Substitutions in an antibody Fv modelled against SecA

The target is a sequence from Legionellaceae annotated as preprotein translocase subunit SecA, and it may represent a single domain. The site combines helical surfaces with neighbouring loops. Every structure and binding outcome described here is a computational prediction, and none comes from an experiment.

Target sequence: MNDELDSKKMNEMDILRLFYDEMVAQGVTREQVFLSIEEEAAAKLSQKIKAPVSVEDAQKLADICIANEWLERTTADPNYKYLSLTENGLQIVLVNQYT

Starting antibody: VH: QVQLVQSGAEVKKPGASVKVSCKASGYTFSLYIMHWVRQAPGQGLEWMGRILLSVGVTKYAPRLQDRVTMTRDTSTSTVYMELSSLRSEDTAVYYCAREGDASLKYWGQGTTVTVSS VL: DVVMTQSPLSLPVTLGQPASISCKSSQSLVFSSGKNSLNWFQQRPGQSPRRLIYWASNRASGVPDRFSGSGSGTDFTLKISRVEAEDVGVYYCMQNLPESSTFGQGTRLEIK

Co-folded model of the target and the binder:
Amino acid sequence: MNDELDSKKMNEMDILRLFYDEMVAQGVTREQVFLSIEEEAAAKLSQKIKAPVSVEDAQKLADICIANEWLERTTADPNYKYLSLTENGLQIVLVNQYT
Amino acid sequence: QVQLVQSGAEVKKPGASVKVSCKASGYTFSLYIMHWVRQAPGQGLEWMGRILLSVGVTKYAPRLQDRVTMTRDTSTSTVYMELSSLRSEDTAVYYCAREGDASLKYWGQGTTVTVSS
Amino acid sequence: DVVMTQSPLSLPVTLGQPASISCKSSQSLVFSSGKNSLNWFQQRPGQSPRRLIYWASNRASGVPDRFSGSGSGTDFTLKISRVEAEDVGVYYCMQNLPESSTFGQGTRLEIK
Repeated sequence: MNDELDSKKMNEMDILRLFYDEMVAQGVTREQVFLSIEEEAAAKLSQKIKAPVSVEDAQKLADICIANEWLERTTADPNYKYLSLTENGLQIVLVNQYT
Repeated sequence: QVQLVQSGAEVKKPGASVKVSCKASGYTFSLYIMHWVRQAPGQGLEWMGRILLSVGVTKYAPRLQDRVTMTRDTSTSTVYMELSSLRSEDTAVYYCAREGDASLKYWGQGTTVTVSS
Repeated sequence: DVVMTQSPLSLPVTLGQPASISCKSSQSLVFSSGKNSLNWFQQRPGQSPRRLIYWASNRASGVPDRFSGSGSGTDFTLKISRVEAEDVGVYYCMQNLPESSTFGQGTRLEIK
């Protein structure tokens, strides 16, 4: 049994950091980063936190981010496709990254 | 109210370098991207590059990549563009422009750089 | 690199008449969200450029409603429904994809 996979608990900041890390990787504005919280995102989260991540758990945290207006939907469908980081969401990431 | 105030006009000789500053106010500096755009006399706009102000990551136009450097100083809310190995064809007005709505929303007043021997 | 081609490059227009400017890109400007990263700018004589249109069709604040943008993919159009004297200047399209940004050559609008 490998307890190292359970050493870090994922929270809503980990969802926001997916968007921020993509901004940095591409050198683009938050408004040009569109991510879907589905299988690929869950896999990337798992790699970053070094623990298993289910799509359902990632989507629960995305729901929290949307309710807080840190993420927004870019399509009319109430799903997890093509979410975008809001200005408030970016400010939250930056504050938590440096404090 | 967003303001971008650029440094004053410069006269340079070929082979020299120039560093233009753009001081930003009226918004949270680190949230945005700053672009640099130049315009030679009688010519169109040429995109030079951009800098993500939170971390300093840059992207430059391929034509200028070997000669342009963009930096920022968050403590003074100032962005810099340095162009080295100047040639007469670098004579232009240089603009900083802050990104918004994935576009160039706010523009500086421009800085005239003249390269002559 | 993405080449942006404007036409016409010179556009004499009778005051009060419509004007139309075409901008074509060498590759698609559509993001996965369906948004198109195409912008229009106006530069009046002696002034810094100013934004007119972003995301292909969204009018910037303070821009008169006689300006409209349309198009998708590689073909885009800026229209002025009724040209006024203050519309004299050069109009640029610009793409803003993650790899780089590029401007069209500019279209000089003049009152004939």

Residues are numbered sequentially along each chain, without an antibody numbering scheme. Each round makes substitutions in the incumbent, the best design so far, and they carry forward only if the variant replaces it.

Round 1 makes heavy-chain Val55Ile and Gly100Pro. Val55 rests against target Val24, and Gly100 grazes target Glu31. Which is predicted to bind more tightly, the variant or the incumbent?

Result: The incumbent, by far. The variant cannot be placed reliably on the target. Proline may distort the heavy-chain loop whose backbone hydrogen-bonds to target Glu31, though the bulkier isoleucine could contribute.

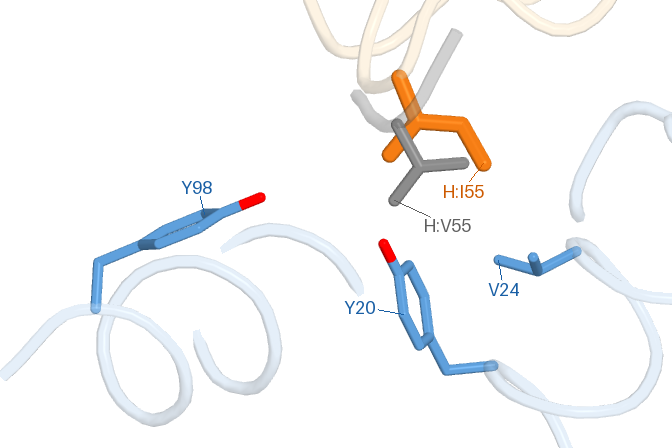
Heavy-chain Val55Ile near target Tyr20, Val24 and Tyr98, with the old side chain gray, the new one orange and target residues blue. In every panel, a dashed line is a polar contact in that particular model; a bond that most other predictions lack is treated as absent in the text.

Round 2 pairs heavy-chain Glu99Thr with light-chain Ser33Tyr. The glutamate touches target Thr29, and the serine touches target Phe34. Following these substitutions, how does predicted binding compare with the incumbent's?

Result: It is far worse, and no dependable complex emerges. Threonine may fall short of target Thr29, or tyrosine may crowd the space beside target Phe34.

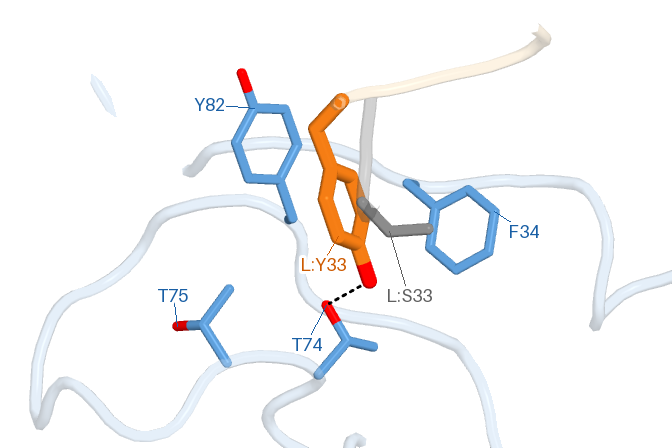
Light-chain Ser33Tyr with target Phe34, Thr74, Thr75 and Tyr82.

Round 3 combines heavy-chain Ser30Arg and light-chain Phe31Val. The serine skims target Leu94, while the phenylalanine lies against target Gln32 and Phe34. Is binding expected to be better or worse?

Result: Much worse, with no trustworthy pose. Losing the aromatic ring plausibly removes useful packing, but the arginine's effect cannot be separated out.

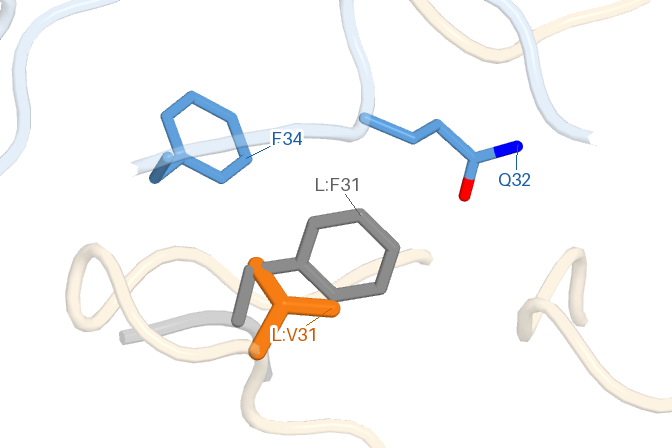
Light-chain Phe31Val with target Gln32 and Phe34.

Round 4 makes heavy-chain Tyr32Thr and Gly100Ala. Tyr32 hydrogen-bonds to target Glu87, and Gly100 just reaches target Glu31. What does the pair do to predicted affinity?

Result: It reduces it sharply, leaving the binding geometry uncertain. Threonine is probably too short to keep tyrosine's hydrogen bond, and the loop may need glycine's flexibility.

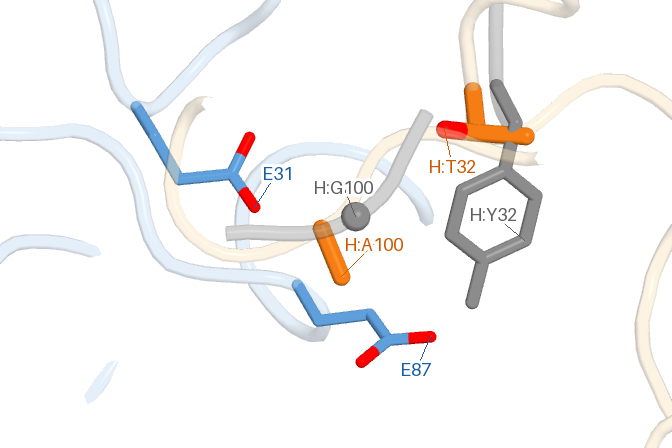
Heavy-chain Tyr32Thr and Gly100Ala with target Glu31 and Glu87.

Round 5 makes light-chain Ser32Pro, where serine sits against target Tyr82. Would dropping this variant mean missing a better predicted binder?

Result: No, modelled binding declines, and the starting design stays the incumbent. Proline restricts the backbone, which may be awkward in this particular sequence, but there are no reliable contacts to explain the decline.

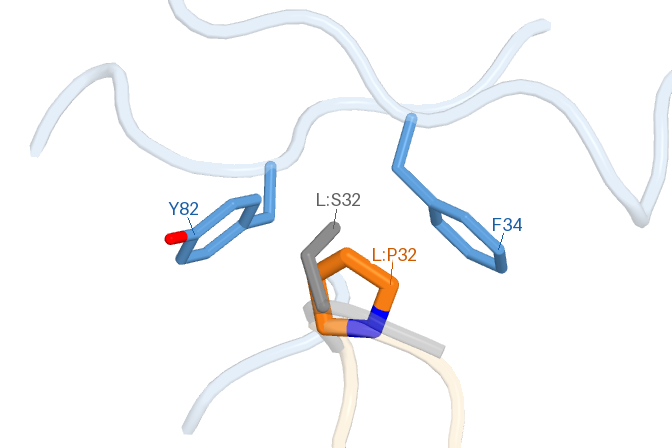
Light-chain Ser32Pro with target Phe34 and Tyr82.

Round 6 makes heavy-chain Leu52Lys, where leucine nestles against target Met23 and Val24. Which is computed to bind more tightly, the variant or the incumbent?

Result: The incumbent, by a wide margin. The variant finds no convincing placement, probably because a charged side chain is costly to bury against this hydrophobic stretch of helix.

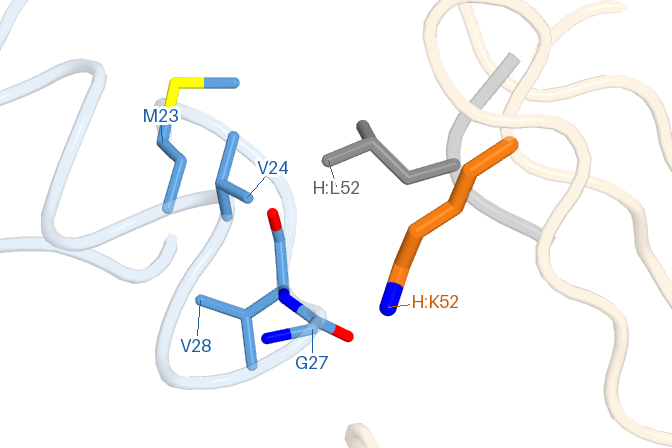
Heavy-chain Leu52Lys with target Met23, Val24, Gly27 and Val28.

Round 7 joins heavy-chain Asp101Arg to light-chain Ser33Thr. The aspartate makes a backbone hydrogen bond to target Glu31, bringing like charges close, and the serine meets target Phe34. How does modelled binding compare afterwards?

Result: It is far worse, and the pose is unresolved. Reversing the charge looks attractive, but arginine may be too large, or threonine's branch may fit poorly beside target Phe34.

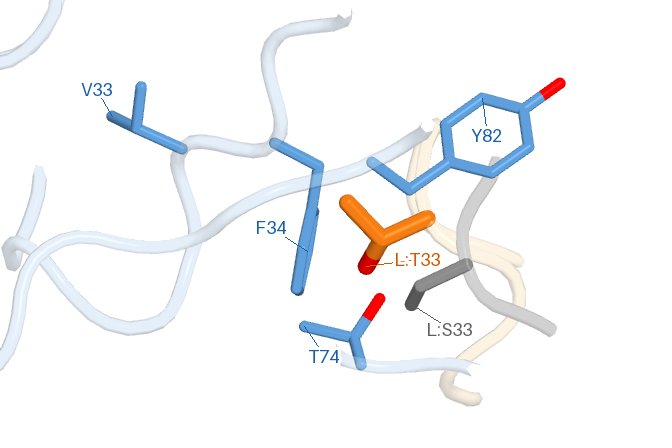
Light-chain Ser33Thr, laid onto the earlier design's pose, with target Val33, Phe34, Thr74 and Tyr82.

Round 8 makes heavy-chain Leu31Tyr and Asp101Tyr. Leu31 lies along target Glu87, Leu90 and Gln91, and Asp101 has its backbone hydrogen bond to target Glu31. Does this leave predicted binding better or worse?

Result: Far worse, with no credible arrangement of the complex. Either large ring could crowd a position that holds a smaller residue.

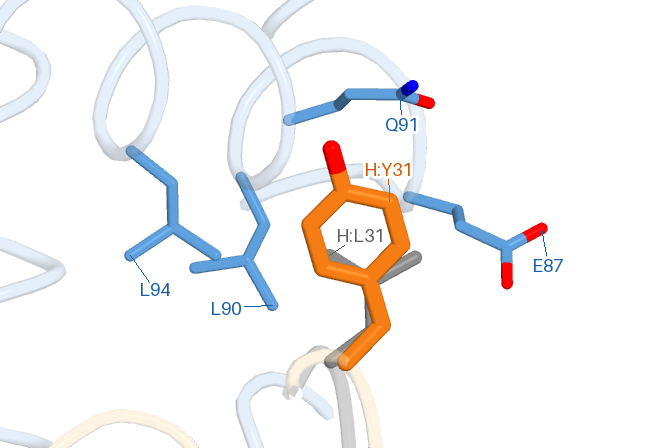
Heavy-chain Leu31Tyr, laid onto the earlier design's pose, with target Glu87, Leu90, Gln91 and Leu94.

Round 9 makes heavy-chain Ile33Tyr and Glu99Asn. Both original residues touch target Thr29, and the isoleucine also meets target Val28. What happens to computed affinity?

Result: It falls, and the new contacts cannot be assigned with confidence. Enlarging one side chain while shortening the other may spoil their shared fit against this target loop.

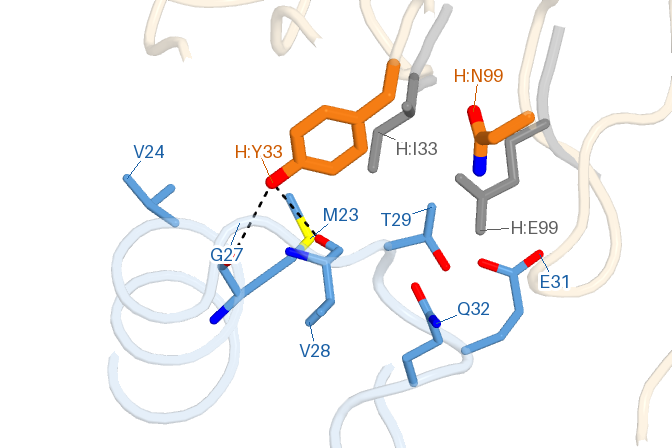
Heavy-chain Ile33Tyr and Glu99Asn with target residues including Gly27, Val28, Thr29 and Glu31.

Round 10 makes heavy-chain Ser54Val, where serine only brushes target Tyr20 and Leu94. Would leaving it out mean missing a better predicted binder?

Result: Yes, modelled binding improves, and this variant becomes the incumbent. Valine packs against target Tyr20 and Leu94, so added hydrophobic contact is the likely reason. Nearby, heavy-chain Leu52 gains contact with target Gly27, while heavy-chain Arg50 loses its hydrogen bond to the backbone of target Gln26.

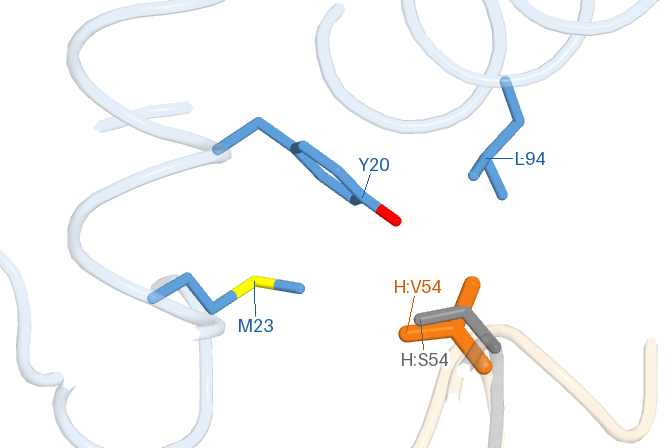
Heavy-chain Ser54Val with target Tyr20, Met23 and Leu94.

Round 11 makes heavy-chain Leu52Pro, where leucine now touches target Gly27. Of the variant and the incumbent, which is expected to bind more tightly?

Result: The incumbent, by far. No reliable pose is found, and proline may both remove packing and bend the loop. Together with the lysine variant, this suggests that leucine's shape and nonpolar surface matter here.

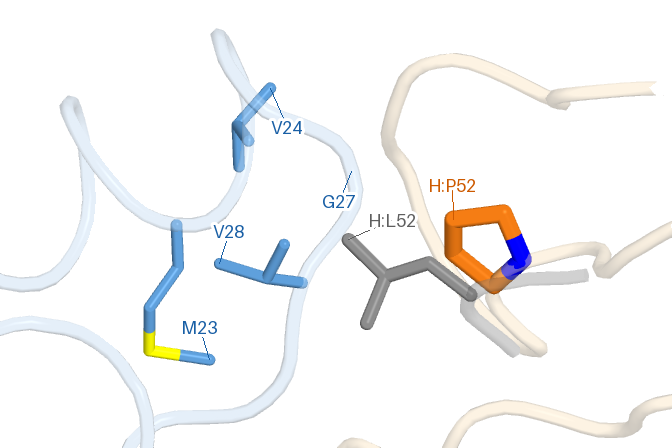
Heavy-chain Leu52Pro with target Met23, Val24, Gly27 and Val28.

Round 12 combines heavy-chain Val54Ser with light-chain Ser33Asn. The valine contacts target Tyr20 and Leu94, and the light-chain serine contacts target Phe34 and Tyr82. How does predicted binding compare with the incumbent's?

Result: It is better, and both substitutions carry forward. Asparagine keeps the aromatic contacts and adds a hydrogen bond to target Thr74. The restored heavy-chain Ser54 hydrogen-bonds to target Tyr20, while heavy-chain Leu52 loses touch with target Gly27. This incumbent differs from the start only by light-chain Ser33Asn, so its advantage over the start belongs to that substitution, probably through the amide's reach to target Thr74.

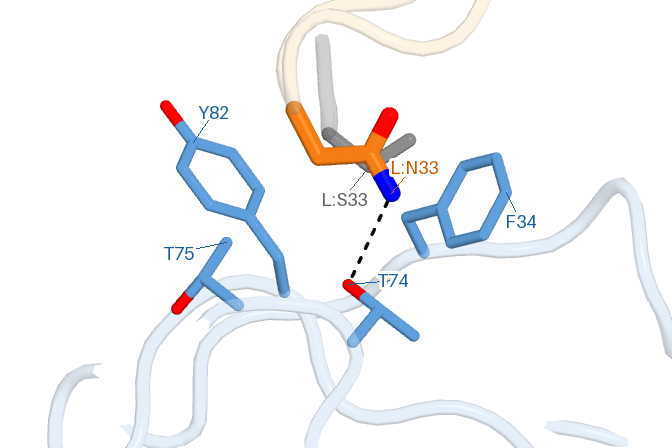
Light-chain Ser33Asn with target Phe34, Thr74, Thr75 and Tyr82.

Round 13 makes light-chain Asn33Lys, replacing the residue that bonds to target Thr74 and lies against target Phe34 and Tyr82. Is modelled binding better or worse?

Result: Much worse, without a dependable placement. A long, charged lysine probably cannot reproduce the compact amide's fit and hydrogen-bond geometry.

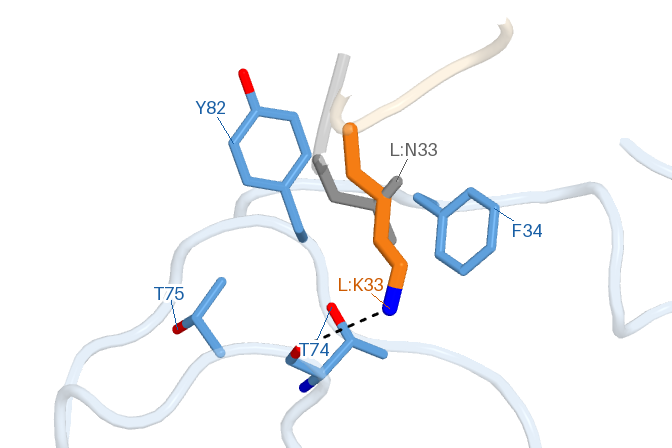
Light-chain Asn33Lys with target Phe34, Thr74, Thr75 and Tyr82.

Round 14 pairs heavy-chain Leu31Glu with light-chain Asn96Asp. The leucine rests on target Glu87, Leu90 and Gln91, and the asparagine makes a backbone hydrogen bond to target Gln32. What does this do to expected affinity?

Result: It lowers it greatly, and the complex is poorly defined. The new glutamate may repel target Glu87 and sacrifice nonpolar packing, while the aspartate may bury an unpaired charge.

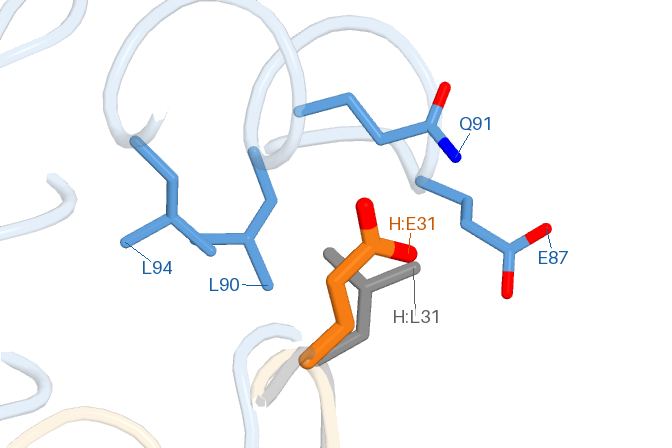
Heavy-chain Leu31Glu, laid onto the earlier design's pose, with target Glu87, Leu90, Gln91 and Leu94.

Round 15 combines heavy-chain Asp101Arg and light-chain Ser32Leu. The aspartate has a backbone hydrogen bond to target Glu31, and the serine touches target Tyr82. Would skipping this pair mean missing a better predicted binder?

Result: No, computed binding declines steeply, and no pose can be trusted. Arginine now features in two poor variants, which casts suspicion on it, although neither tests it alone.

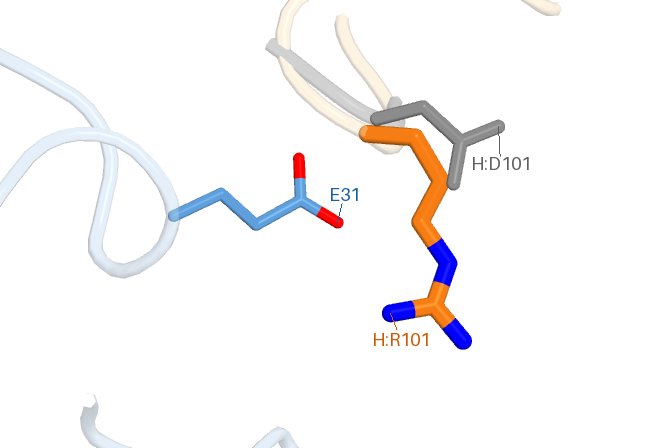
Heavy-chain Asp101Arg with target Glu31.

Round 16 makes heavy-chain Leu31Asp and light-chain Ser32Asp. The leucine meets target Glu87, Leu90 and Gln91, and the serine meets target Tyr82. Which has the tighter predicted binding, the variant or the incumbent?

Result: The incumbent. The variant adopts a different pose, in which heavy-chain Asp31 forms a salt bridge with target Lys9 and a backbone-to-backbone hydrogen bond with target Met10. Light-chain Asp32 touches target Gln47 and forms a salt bridge with target Lys50. These pairings apparently do not make up for the original interface.

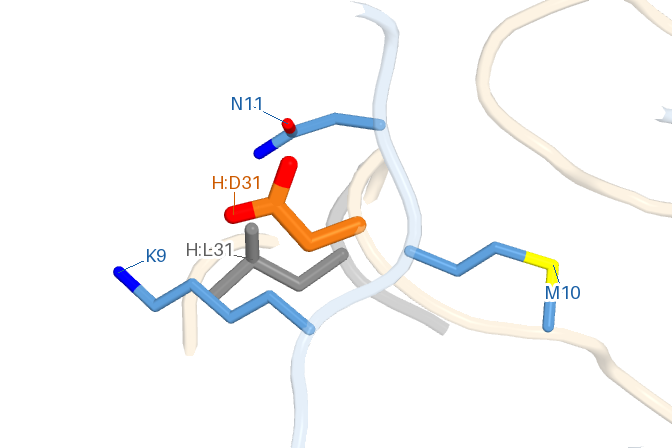
Heavy-chain Leu31Asp, with the old binder laid onto the new pose, beside target Lys9, Met10 and Asn11.

Round 17 joins heavy-chain Ile33Leu to light-chain Ser32Pro. The isoleucine sits against target Val28 and Thr29, and the serine against target Tyr82. Following both substitutions, how does computed binding compare?

Result: It is better, and this variant becomes the incumbent. Both new residues keep the same partners, while light-chain Lys35 loses contact with target Phe34, so the contacts do not explain the gain. Since the proline alone is unfavorable in round 5, either leucine outweighs it or its effect depends on context, which now includes light-chain Asn33 next door.

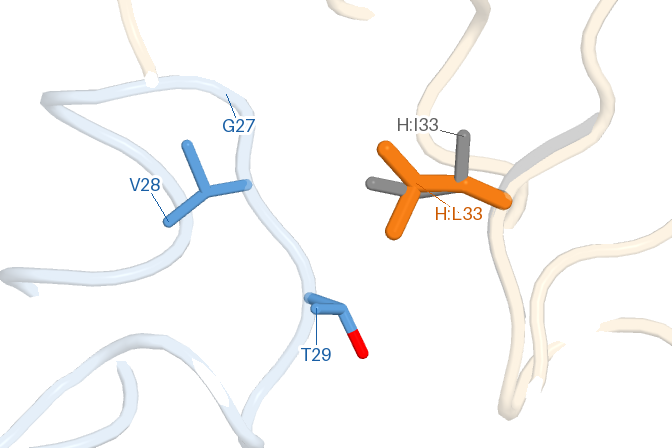
Heavy-chain Ile33Leu with target Gly27, Val28 and Thr29.

Round 18 pairs heavy-chain Val55Leu with light-chain Asn96Thr. The valine contacts target Val24, and the asparagine has a backbone hydrogen bond to target Gln32. Is predicted binding left better or worse?

Result: Far worse. Both interactions persist, but heavy-chain Ser54 loses its hydrogen bond to target Tyr20. The larger leucine may shift that loop, though the contacts hardly account for so large a decline.

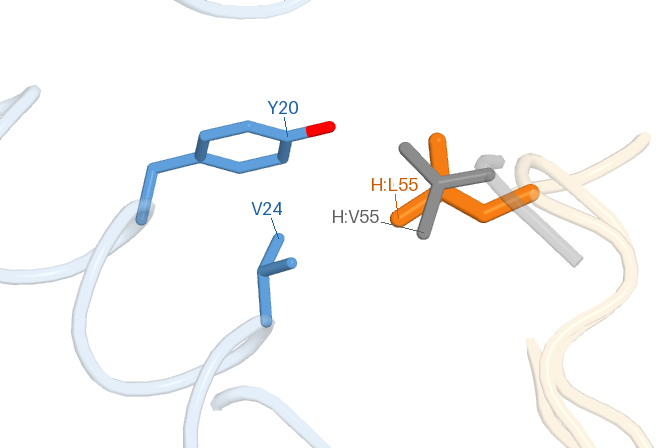
Heavy-chain Val55Leu with target Tyr20 and Val24.

The best design overall is the round 17 variant, carrying heavy-chain Ile33Leu and light-chain Ser32Pro and Ser33Asn. Its predicted binding is far better than the start's, and its interface is modelled with moderate confidence.

Final antibody: VH: QVQLVQSGAEVKKPGASVKVSCKASGYTFSLYLMHWVRQAPGQGLEWMGRILLSVGVTKYAPRLQDRVTMTRDTSTSTVYMELSSLRSEDTAVYYCAREGDASLKYWGQGTTVTVSS VL: DVVMTQSPLSLPVTLGQPASISCKSSQSLVFPNGKNSLNWFQQRPGQSPRRLIYWASNRASGVPDRFSGSGSGTDFTLKISRVEAEDVGVYYCMQNLPESSTFGQGTRLEIK

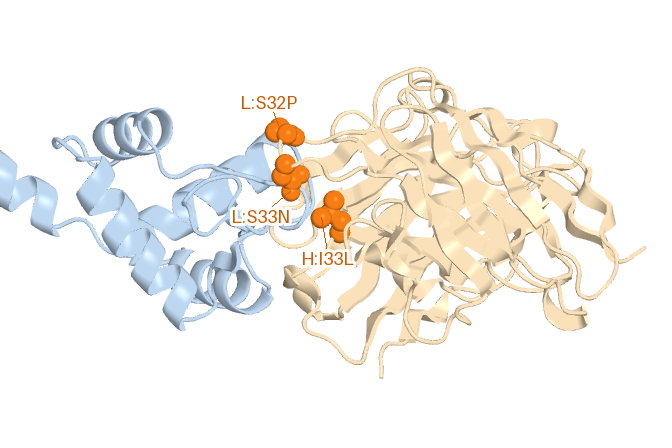
The whole final complex, with the target pale blue, the binder pale orange and side chains that differ from the start as orange spheres.

Against the target's helices, the predictions favor moderately sized nonpolar side chains: heavy-chain Leu52 and Val55 near target Val24, and heavy-chain Leu31 near target Leu90. Heavy-chain Tyr32 adds a hydrogen bond to target Glu87. Heavy-chain position 54 accepts either valine for packing or serine for hydrogen bonding to target Tyr20.

Along the target's loops, the clearest predicted preference is for a compact, neutral amide at light-chain position 33, reaching target Thr74. The favored design also places heavy-chain Leu33 on target Val28 and Thr29 and light-chain Pro32 on target Tyr82, substitutions supported only as a pair. It keeps aromatic light-chain Phe31 and Trp55 around target Gln32 and Phe34, along with backbone hydrogen bonds from heavy-chain Asp101 and Ala102 to target Glu31 and from light-chain Asn96 to target Gln32.

The predictions argue most directly against lysine or proline at heavy-chain position 52 and lysine at light-chain position 33. With less certainty, because the evidence comes from paired substitutions, they discourage acidic residues at heavy-chain position 31, bulky residues at heavy-chain position 101, and the tested replacements of heavy-chain Val55, Glu99 and Gly100 and light-chain Phe31 and Asn96.